# Nanobody variants against a DUF6883 domain-containing protein

The target was a DUF6883 domain-containing protein from Methylobacteriaceae.

Target sequence: MSLDDQPTSWLIDQDKITKYLLNLTHRSGGPKPRFFLAFGFAIERPQILAHALASHPILNPPGRERTMPLGYPRLVFEGPLETPDGRAPQIRTVWQCEHPTEARFLTAVPLTR

Starting nanobody, numbered sequentially along the chain: EVQLLESGGGLVQPGGSLRLSCAASGFTSDILFDYWVRQAPGKGPEWVSTIDVDDGDTYYADSVKGRFTISRDNSKNTLYLQMNSLRAEDTAVYYCAKGSERGGYFYADYRGQGTLVTVSS

Co-folded model of the target and the binder:
């Protein structure tokens, strides 16, 4: 998938950052908050993780489209995430395309231990 | 809806300079980050530089440190990339993107066509 074929807007619900990915007490978060905090993200500046996640699809083409039988299509990207500490760990980001030009962030999954 | 227009590209010899601009139009929101990405012919996209709008901190890819300077004119909502000491490997289409916050969401928008920089002797 080239840049011309991708959505032009990437949207992330702030609660996904502050209440889920960076929240050590989230029931369903599992190891994710420890992962992101360990690479230098901080709940006090959630926009830094948001910027890194929104950049991930652009910097890790070509992505994969998944057709969902009863829902909107999804885009899946895998590759390094830019981090404040520079280690750039491998992650997968998953986005839902509810509109032809927009993708909504669903989740990020560490691909390393 | 935000629309982005990159300009300032062109043909330049190695060692030359160019200044790219990125103008935003449409409805505005709180801008948090501005950044440049480039894509050389036949290659994947590469992050170039970011500016944090709140504190003005700047960040650069190693390949451009010391040669490129990102800046922003807040009064015009315009982003700049000053490119000095240009090399053949800087040849690419340059795109700007804006990260913003509105209505409980973070947004990253990159809808411009880009501006072509060609560095050739």
């Amino acid at each position: 998938m080239s840049l011309d074929d991708q959505p032009t807007s990437w949207l992330i619900d702030q609660d996904k950052i502050t209440k889920y990915l960076l929240n050590l007490t989230h029931r369903s978060g599992g190891p994710k908050p420890r992962f992101f905090l360990a690479f230098g993200f901080a709940i006090e500046r959630p926009q830094i993780l948001a910027h890194a996640l929104a950049s991930h699809p652009i910097l890790n083409p070509p992505g994969r489209e998944r057709t969902m039988p009863l829902g909107y299509p999804r885009l899946v990207f895998e590759g390094p995430l830019e981090t404040p500490d520079g280690r750039a760990p491998q992650i997968r980001t998953v986005w839902q395309c509810e509109h032809p030009t927009e993708a909504r962030f669903l989740t990020a999954v560490p691909l390393t231990r | 809806e935000v629309q982005l227009l990159e300009s300032g590209g062109g043909l330049v010899q190695p060692g030359g300079s160019l200044r790219l601009s990125c103008a935003a139009s449409g409805f505005t929101s709180d801008i948090l980050f501005d950044y440049w990405v480039r894509q050389a012919p036949g290659k994947g996209p590469e992050w170039v530089s970011t500016i944090d709008v709140d504190d003005g901190d700047t960040y650069y890819a190693d390949s451009v440190k010391g040669r490129f300077t990102i800046s922003r004119d807040n009064s015009k909502n315009t982003l700049y990339l000053q490119m000095n000491s240009l090399r053949a490997e800087d040849t690419a289409v340059y795109y700007c993107a804006k990260g913003s916050e509105r209505g409980g969401y973070f947004y990253a928008d990159y809808r411009g066509q880009g501006t072509l920089v060609t560095v050739s002797s």

All structures and binding effects described here were predicted by computation, and none was measured.

## 1. Phenylalanine 33 to leucine and glycine 104 to glutamine

The first mutant changed the binder's phenylalanine 33 to leucine and glycine 104 to glutamine, and was predicted to bind worse than the starting nanobody, which remained the template. Phe33, in CDR1, had rested against the target's helical residues Gln47 and His51, while Gly104, in CDR3, had formed a main-chain hydrogen bond with target Gln14. The mutant could not be placed reliably on the target, and the loss could not be assigned to either mutation.

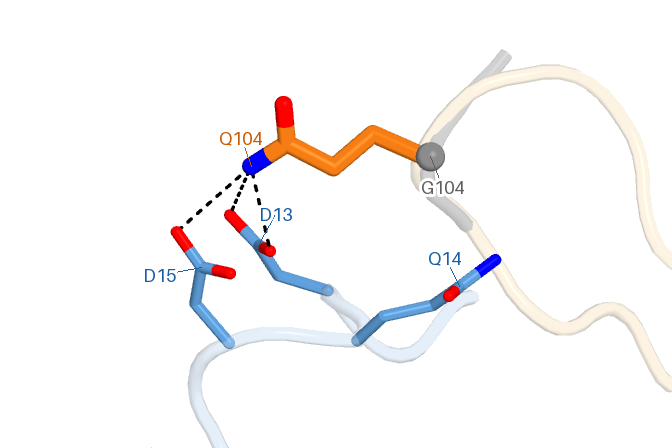
Glycine 104 to glutamine, with the old residue in gray, the new side chain in orange and target Asp13, Gln14 and Asp15 in blue. Here and below, any dashes link polar atoms that lie close in one sampled model; a bond that most other predictions lack is treated as absent in the text.

## 2. Tyrosine 105 to arginine and tyrosine 110 to asparagine

Changing tyrosine 105 to arginine and tyrosine 110 to asparagine, both in CDR3, made predicted binding worse. In the template, Tyr105 lay against Ile12 and Asp13 of a target strand and hydrogen-bonded to target Arg104. Tyr110 paired its backbone with target Thr8, covered target Trp10 and Ile58, and hydrogen-bonded to that tryptophan. With no dependable model of the new complex, either mutation could have been responsible.

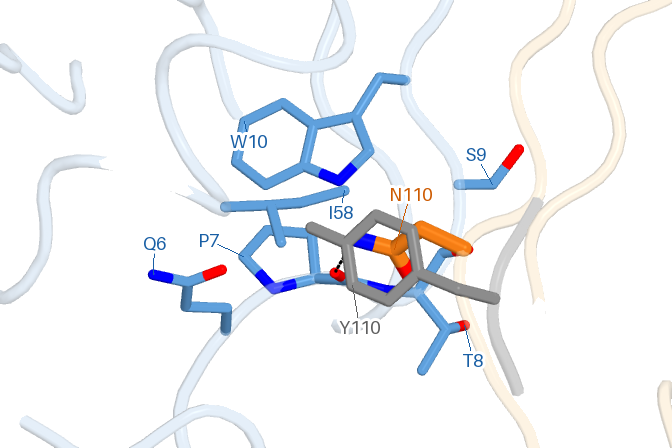
Tyrosine 110 to asparagine, near target Thr8, Ser9, Trp10 and Ile58.

## 3. Tyrosine 105 to arginine

With tyrosine 105 to arginine as its only mutation, the nanobody was predicted to bind worse, so this change was enough to do harm. Its position on the target was uncertain, but the tyrosine's old partner suggested a reason: an arginine here would bring a positive charge close to the target's own Arg104.

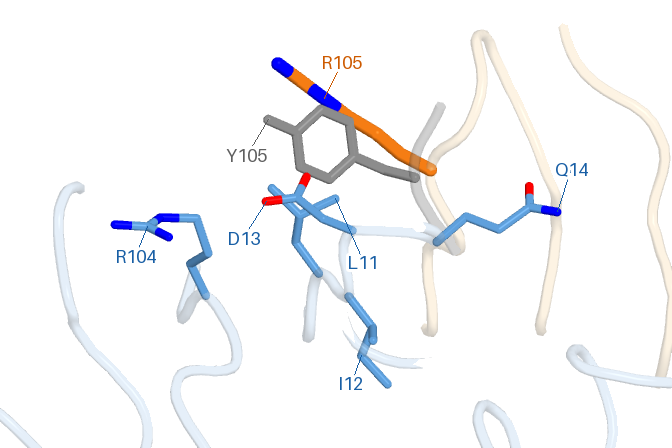
Tyrosine 105 to arginine, beside target Leu11, Ile12, Asp13 and Arg104.

## 4. Tyrosine 110 to proline

Mutating tyrosine 110 to proline gave a nanobody predicted to bind worse, with no well-defined binding mode. Proline lacks an amide hydrogen and restricts the main chain, so it may have disturbed the backbone pairing with target Thr8. Its small ring would also have had little reach toward target Trp10 and Ile58.

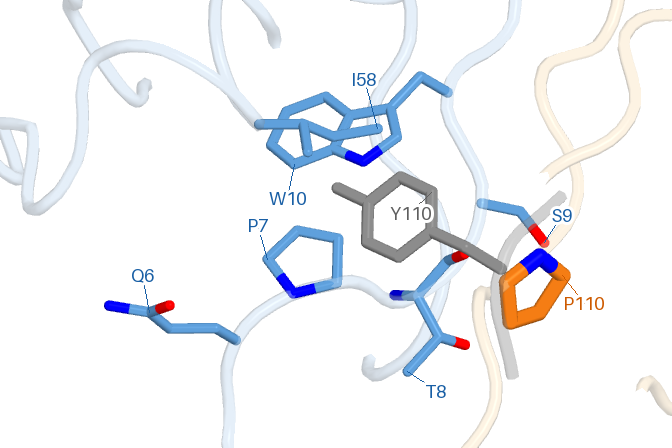
Tyrosine 110 to proline, with target Thr8, Ser9, Trp10 and Ile58.

## 5. Phenylalanine 33 to histidine

In CDR1, phenylalanine 33 to histidine worsened predicted binding. Histidine kept a flat ring, but a smaller and more polar one, which probably made a poorer cover for target Gln47 and His51. That reading rested on the template's contacts alone, because the mutant complex was too uncertain to interpret.

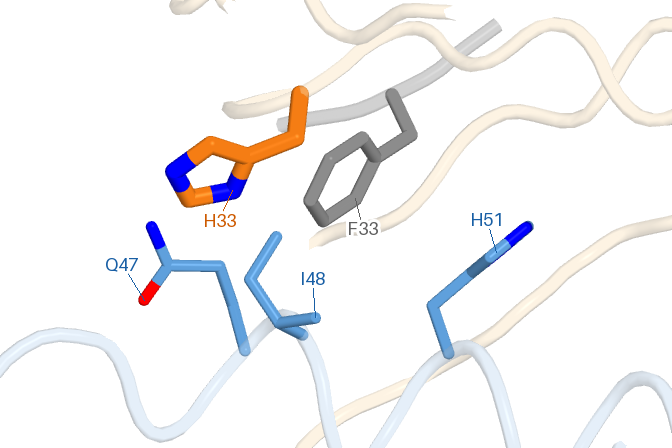
Phenylalanine 33 to histidine, next to target Gln47, Ile48 and His51.

## 6. Tyrosine 35 to leucine

The mutant carrying tyrosine 35 to leucine was predicted to bind worse. Like Phe33, this CDR1 tyrosine had leaned on target His51. No trustworthy placement emerged for the mutant, but a shorter, branched side chain plausibly could not reproduce the contact between an aromatic ring and the histidine.

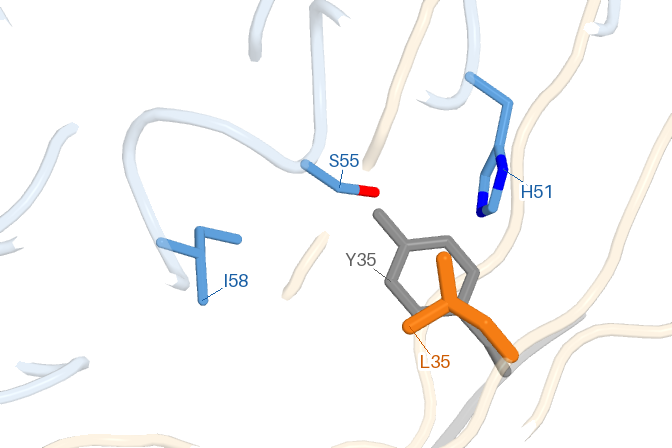
Tyrosine 35 to leucine, with target His51, Ser55 and Ile58.

## 7. Leucine 32 to isoleucine

Worse binding was predicted when the mutation was leucine 32 to isoleucine. Leu32, in CDR1, had touched target Gln47. Isoleucine has the same size but branches closer to the backbone, which might have altered the loop's shape. The mutant gave no reliable complex, however, and the old contact did not by itself explain the loss.

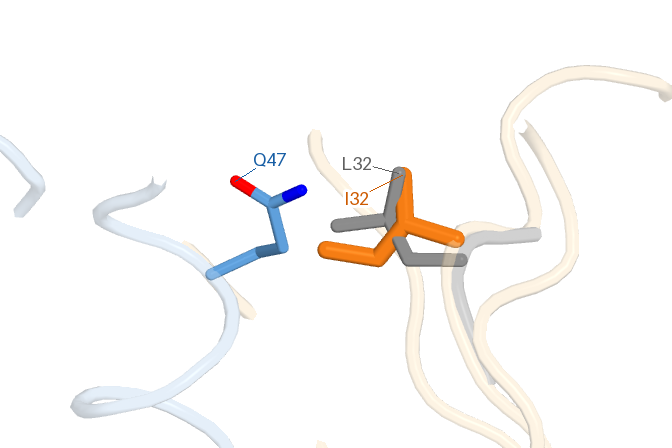
Leucine 32 to isoleucine, beside target Gln47.

## 8. Tyrosine 110 to lysine

Changing tyrosine 110 to lysine produced a mutant predicted to bind worse, and left its docking unresolved. Lysine could in principle have kept the main-chain bond to target Thr8, so the side chain was the likelier problem. Its charged tip may have been poorly accommodated by the largely nonpolar surface of target Trp10 and Ile58.

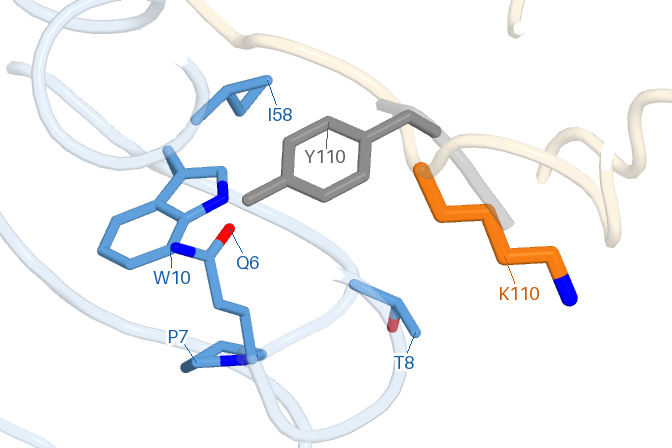
Tyrosine 110 to lysine, near target Thr8, Trp10 and Ile58.

## 9. Aspartate 109 to glycine

Aspartate 109 to glycine, in CDR3, left predicted binding about the same. The aspartate had hydrogen-bonded to target Ser9, whereas the glycine only grazed target Thr8, Trp10 and Ile58. Next door, binder Tyr110 gave up its packing against Trp10 and Ile58 and settled against Ser9. This end of the loop seemed able to rearrange at little cost, and the starting nanobody stayed the template.

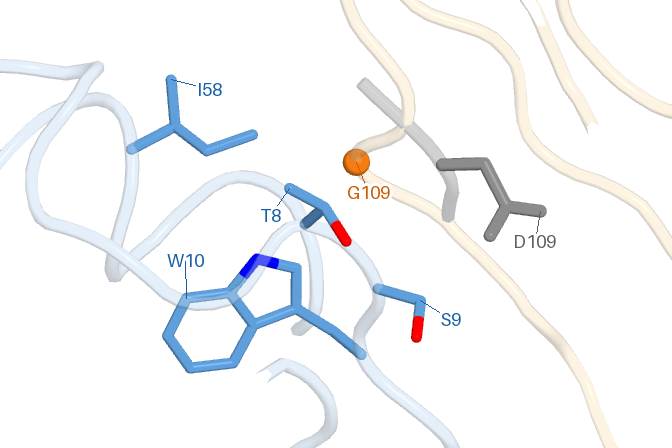
Aspartate 109 to glycine, with target Thr8, Ser9, Trp10 and Ile58.

## 10. Phenylalanine 106 to tyrosine

With phenylalanine 106 changed to tyrosine, the nanobody was predicted to bind better, and it became the template. Phe106, in CDR3, had paired its backbone with target Ile12 and set its ring among target Gln14, Ile17, Pro46, Gln47 and Ala50. The tyrosine kept the backbone bond but lay farther along the target helix, against Ala50, His51 and Ala54, and hydrogen-bonded to His51.

Elsewhere, the binder's framework Pro45 gained contact with target Leu3, and binder Asp55 formed a salt bridge with target Arg45. The gain may have come from the new hydroxyl, from these wider adjustments, or from both.

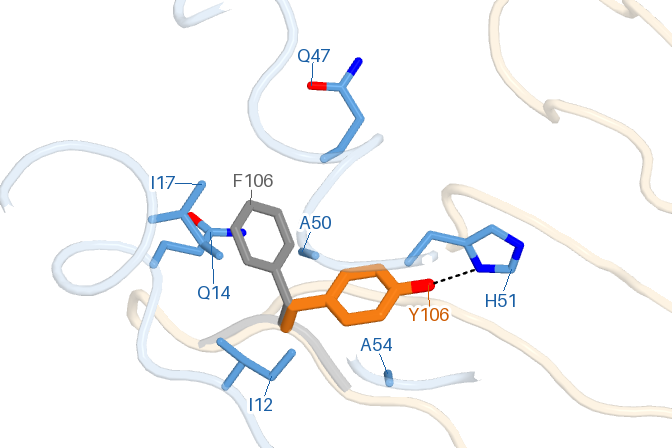
Phenylalanine 106 to tyrosine, among target Ile12, Gln14, Ile17, Gln47, Ala50, His51 and Ala54.

## 11. Phenylalanine 33 to leucine and tyrosine 105 to arginine

On the Tyr106 template, phenylalanine 33 to leucine together with tyrosine 105 to arginine gave a mutant predicted to bind far worse. Phe33 had been covering target Gln47, Ile48 and His51, and Tyr105 had lain against target Ile12, Asp13 and Arg104, hydrogen-bonding to the last. No credible complex was obtained. Charge repulsion at position 105 may have compounded the loss of a ring against the helix, although the leucine's own share was not isolated.

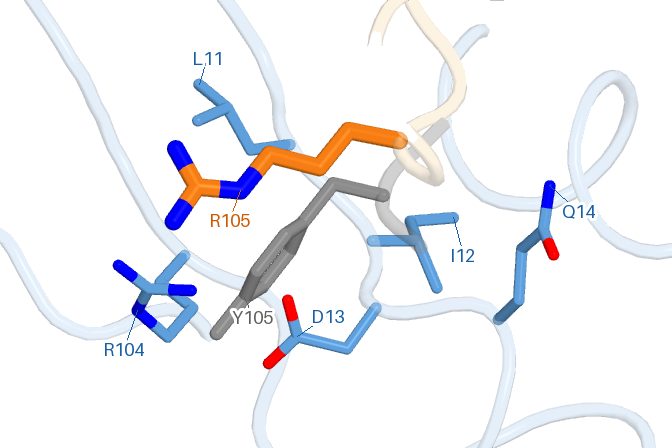
Tyrosine 105 to arginine, near target Ile12, Asp13, Gln14 and Arg104.

## 12. Glycine 104 to histidine

The glycine 104 to histidine mutant was predicted to bind about as well as the template and was not carried forward. Histidine made the same main-chain hydrogen bond with target Gln14 and added no other contact. The position evidently had room for a side chain, and its contribution appeared to come from the backbone.

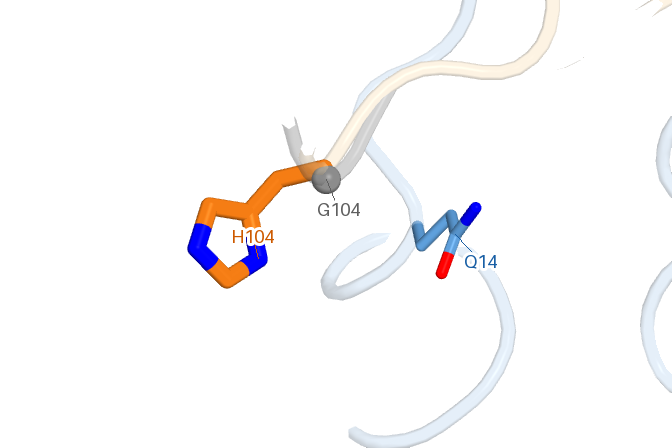
Glycine 104 to histidine, beside target Gln14.

## 13. Glutamate 101 to histidine and tyrosine 106 to tryptophan

Two CDR3 mutations, glutamate 101 to histidine and tyrosine 106 to tryptophan, together made predicted binding worse. The nanobody also sat differently on the target. Glu101 had hydrogen-bonded to target Gln14, whereas His101 bonded to target Lys16 and lay against it and Tyr20. Trp106 met target Tyr20 and Ser28, hydrogen-bonding to the serine's backbone, and had lost both the pairing with target Ile12 and the helix contacts around His51.

The indole may have been too bulky for the tyrosine's site, but the mutations were not tried separately. Neither was kept.

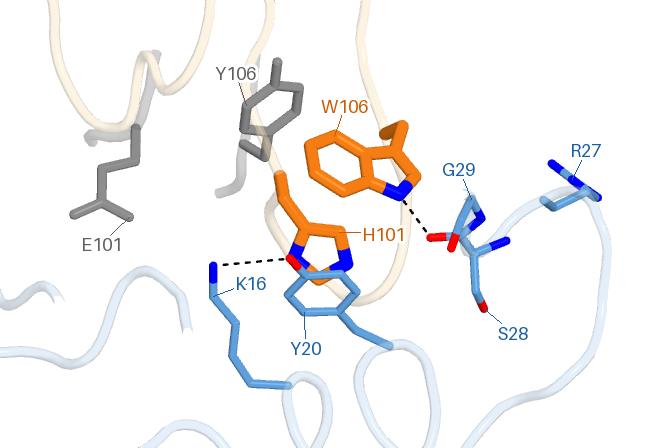
Tyrosine 106 to tryptophan and glutamate 101 to histidine, with the old binder laid onto the new pose near target Lys16, Tyr20 and Ser28.

## 14. Aspartate 30 to serine and aspartate 54 to serine

Better binding was predicted for the combination of aspartate 30 to serine in CDR1 and aspartate 54 to serine in CDR2, and both entered the template. Neither position touched the target consistently before or after, so the contacts did not explain the gain. Removing negative charge might have changed the loops' conformations or the longer-range electrostatics, and neither mutation could be credited alone.

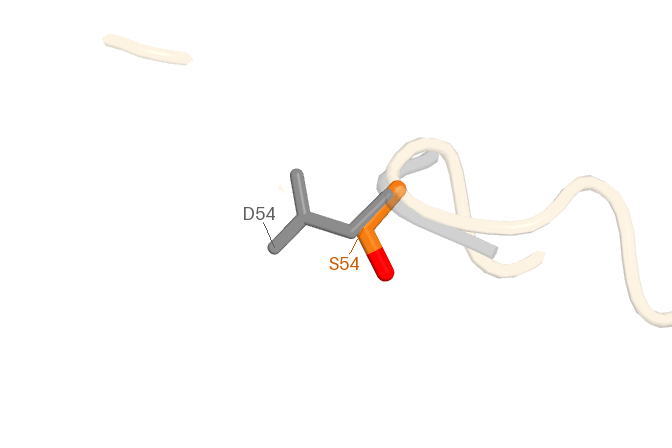
Aspartate 54 to serine, with no target residue close enough to be drawn.

## 15. Glycine 99 to leucine

Glycine 99 to leucine, at the base of CDR3, yielded a mutant predicted to bind better, which took over as the template. The glycine had made no lasting contact, while the leucine reached target Ala50 and His51, probably filling space against the helix with nonpolar surface.

The surrounding contacts shifted as well. Binder Thr50 now touched and hydrogen-bonded to target His51, while binder Tyr106 let go of that histidine and gained contact with target Ile17. Binder Tyr35 lost a hydrogen bond to target Ser55.

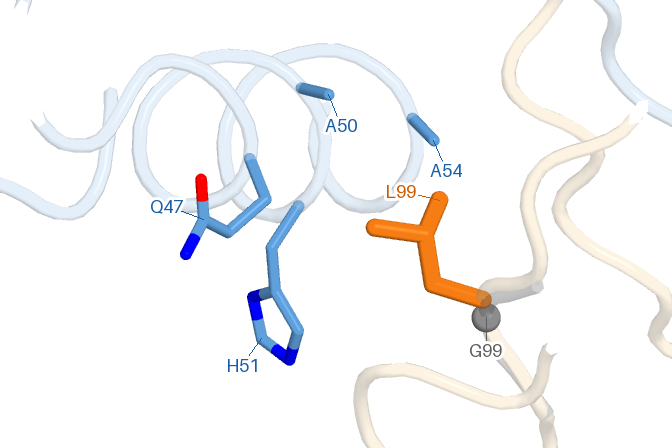
Glycine 99 to leucine, with target Gln47, Ala50, His51 and Ala54.

## 16. Tyrosine 106 to phenylalanine

Returning tyrosine 106 to phenylalanine made little difference to predicted binding, and the template kept its tyrosine. Both residues paired with the backbone of target Ile12 and sat among target Gln14, Ile17, Gln47 and Ala50, with phenylalanine also reaching Pro46. Once Leu99 was present, the tyrosine no longer bonded to target His51, which may be why its earlier advantage had disappeared.

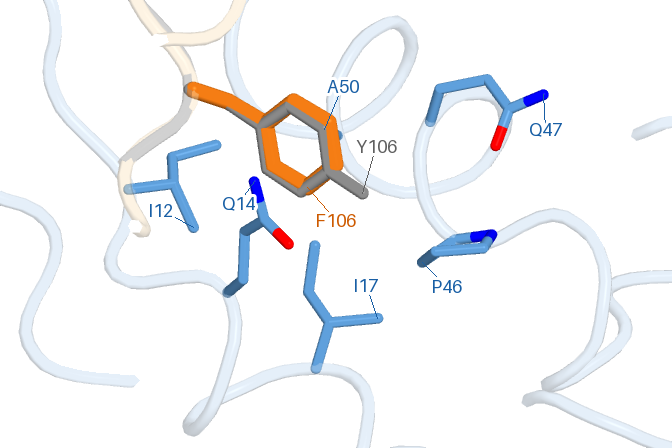
Tyrosine 106 to phenylalanine, among target Ile12, Gln14, Ile17, Pro46, Gln47 and Ala50.

## 17. Tyrosine 105 to alanine and tyrosine 110 to glutamine

A mutant combining tyrosine 105 to alanine with tyrosine 110 to glutamine was predicted to bind much like the template, which was retained. Ala105 touched target Leu11 in place of Ile12, Asp13 and Arg104. Gln110 kept the backbone pairing with target Thr8 and the contact with Ile58, but lost the tyrosine's packing against target Trp10 and its hydrogen bonds to Ser55 and the Ala54 backbone. Binder Tyr35 regained its bond to target Ser55, perhaps in partial compensation.

Neither ring was therefore indispensable on this template. The earlier losses at these positions may have owed more to the charge or backbone restriction introduced, although the improved template could also have been more forgiving.

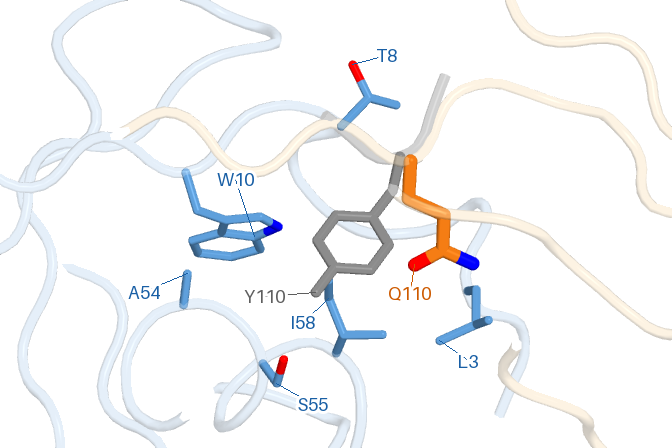
Tyrosine 110 to glutamine, near target Thr8, Trp10, Ala54, Ser55 and Ile58.

## The best design

The best design was mutant 15, predicted to bind far better than the starting nanobody and modelled with a confident interface. It carried aspartate 30 to serine, aspartate 54 to serine, glycine 99 to leucine and phenylalanine 106 to tyrosine.

Final sequence: EVQLLESGGGLVQPGGSLRLSCAASGFTSSILFDYWVRQAPGKGPEWVSTIDVSDGDTYYADSVKGRFTISRDNSKNTLYLQMNSLRAEDTAVYYCAKLSERGGYYYADYRGQGTLVTVSS

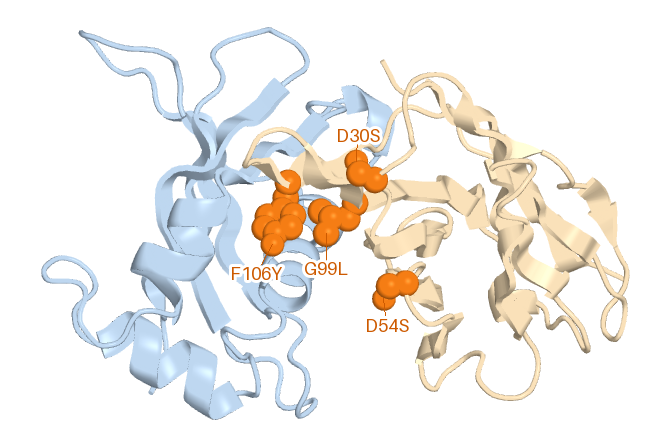
The whole final complex, with the target in pale blue, the binder in pale orange and the side chains that differ from the start as orange spheres.

## What the predictions favored

The predictions favored a CDR3 that ran alongside the target's strand, with binder positions 104, 106, 108 and 110 making main-chain hydrogen bonds to target Gln14, Ile12, Trp10 and Thr8, respectively. Several side chains along this stretch were negotiable: histidine at 104, glycine at 109, and alanine at 105 together with glutamine at 110 were all tolerated.

The target helix bearing Gln47, Ala50 and His51 appeared more selective. It was best served by binder Phe33 and Tyr35, a leucine at 99, and either tyrosine or phenylalanine at 106. Around that core, binder Thr50 bonded to target His51, binder Asp52 formed a salt bridge with target Arg45, and framework Pro45 and Trp47 covered target Leu59, though none of these was varied. Serines at binder positions 30 and 54 were preferred as a pair over aspartates, for reasons the contacts did not reveal.

The predictions disfavored arginine at 105 beside target Arg104, lysine or proline at 110, histidine at 33, leucine at 35 and isoleucine at 32. Leucine at 33 and tryptophan at 106 were suspect too, but appeared only alongside other mutations. Overall, the favored binder kept its backbone paired with the target's strand and covered the neighboring helix with aromatic and nonpolar side chains.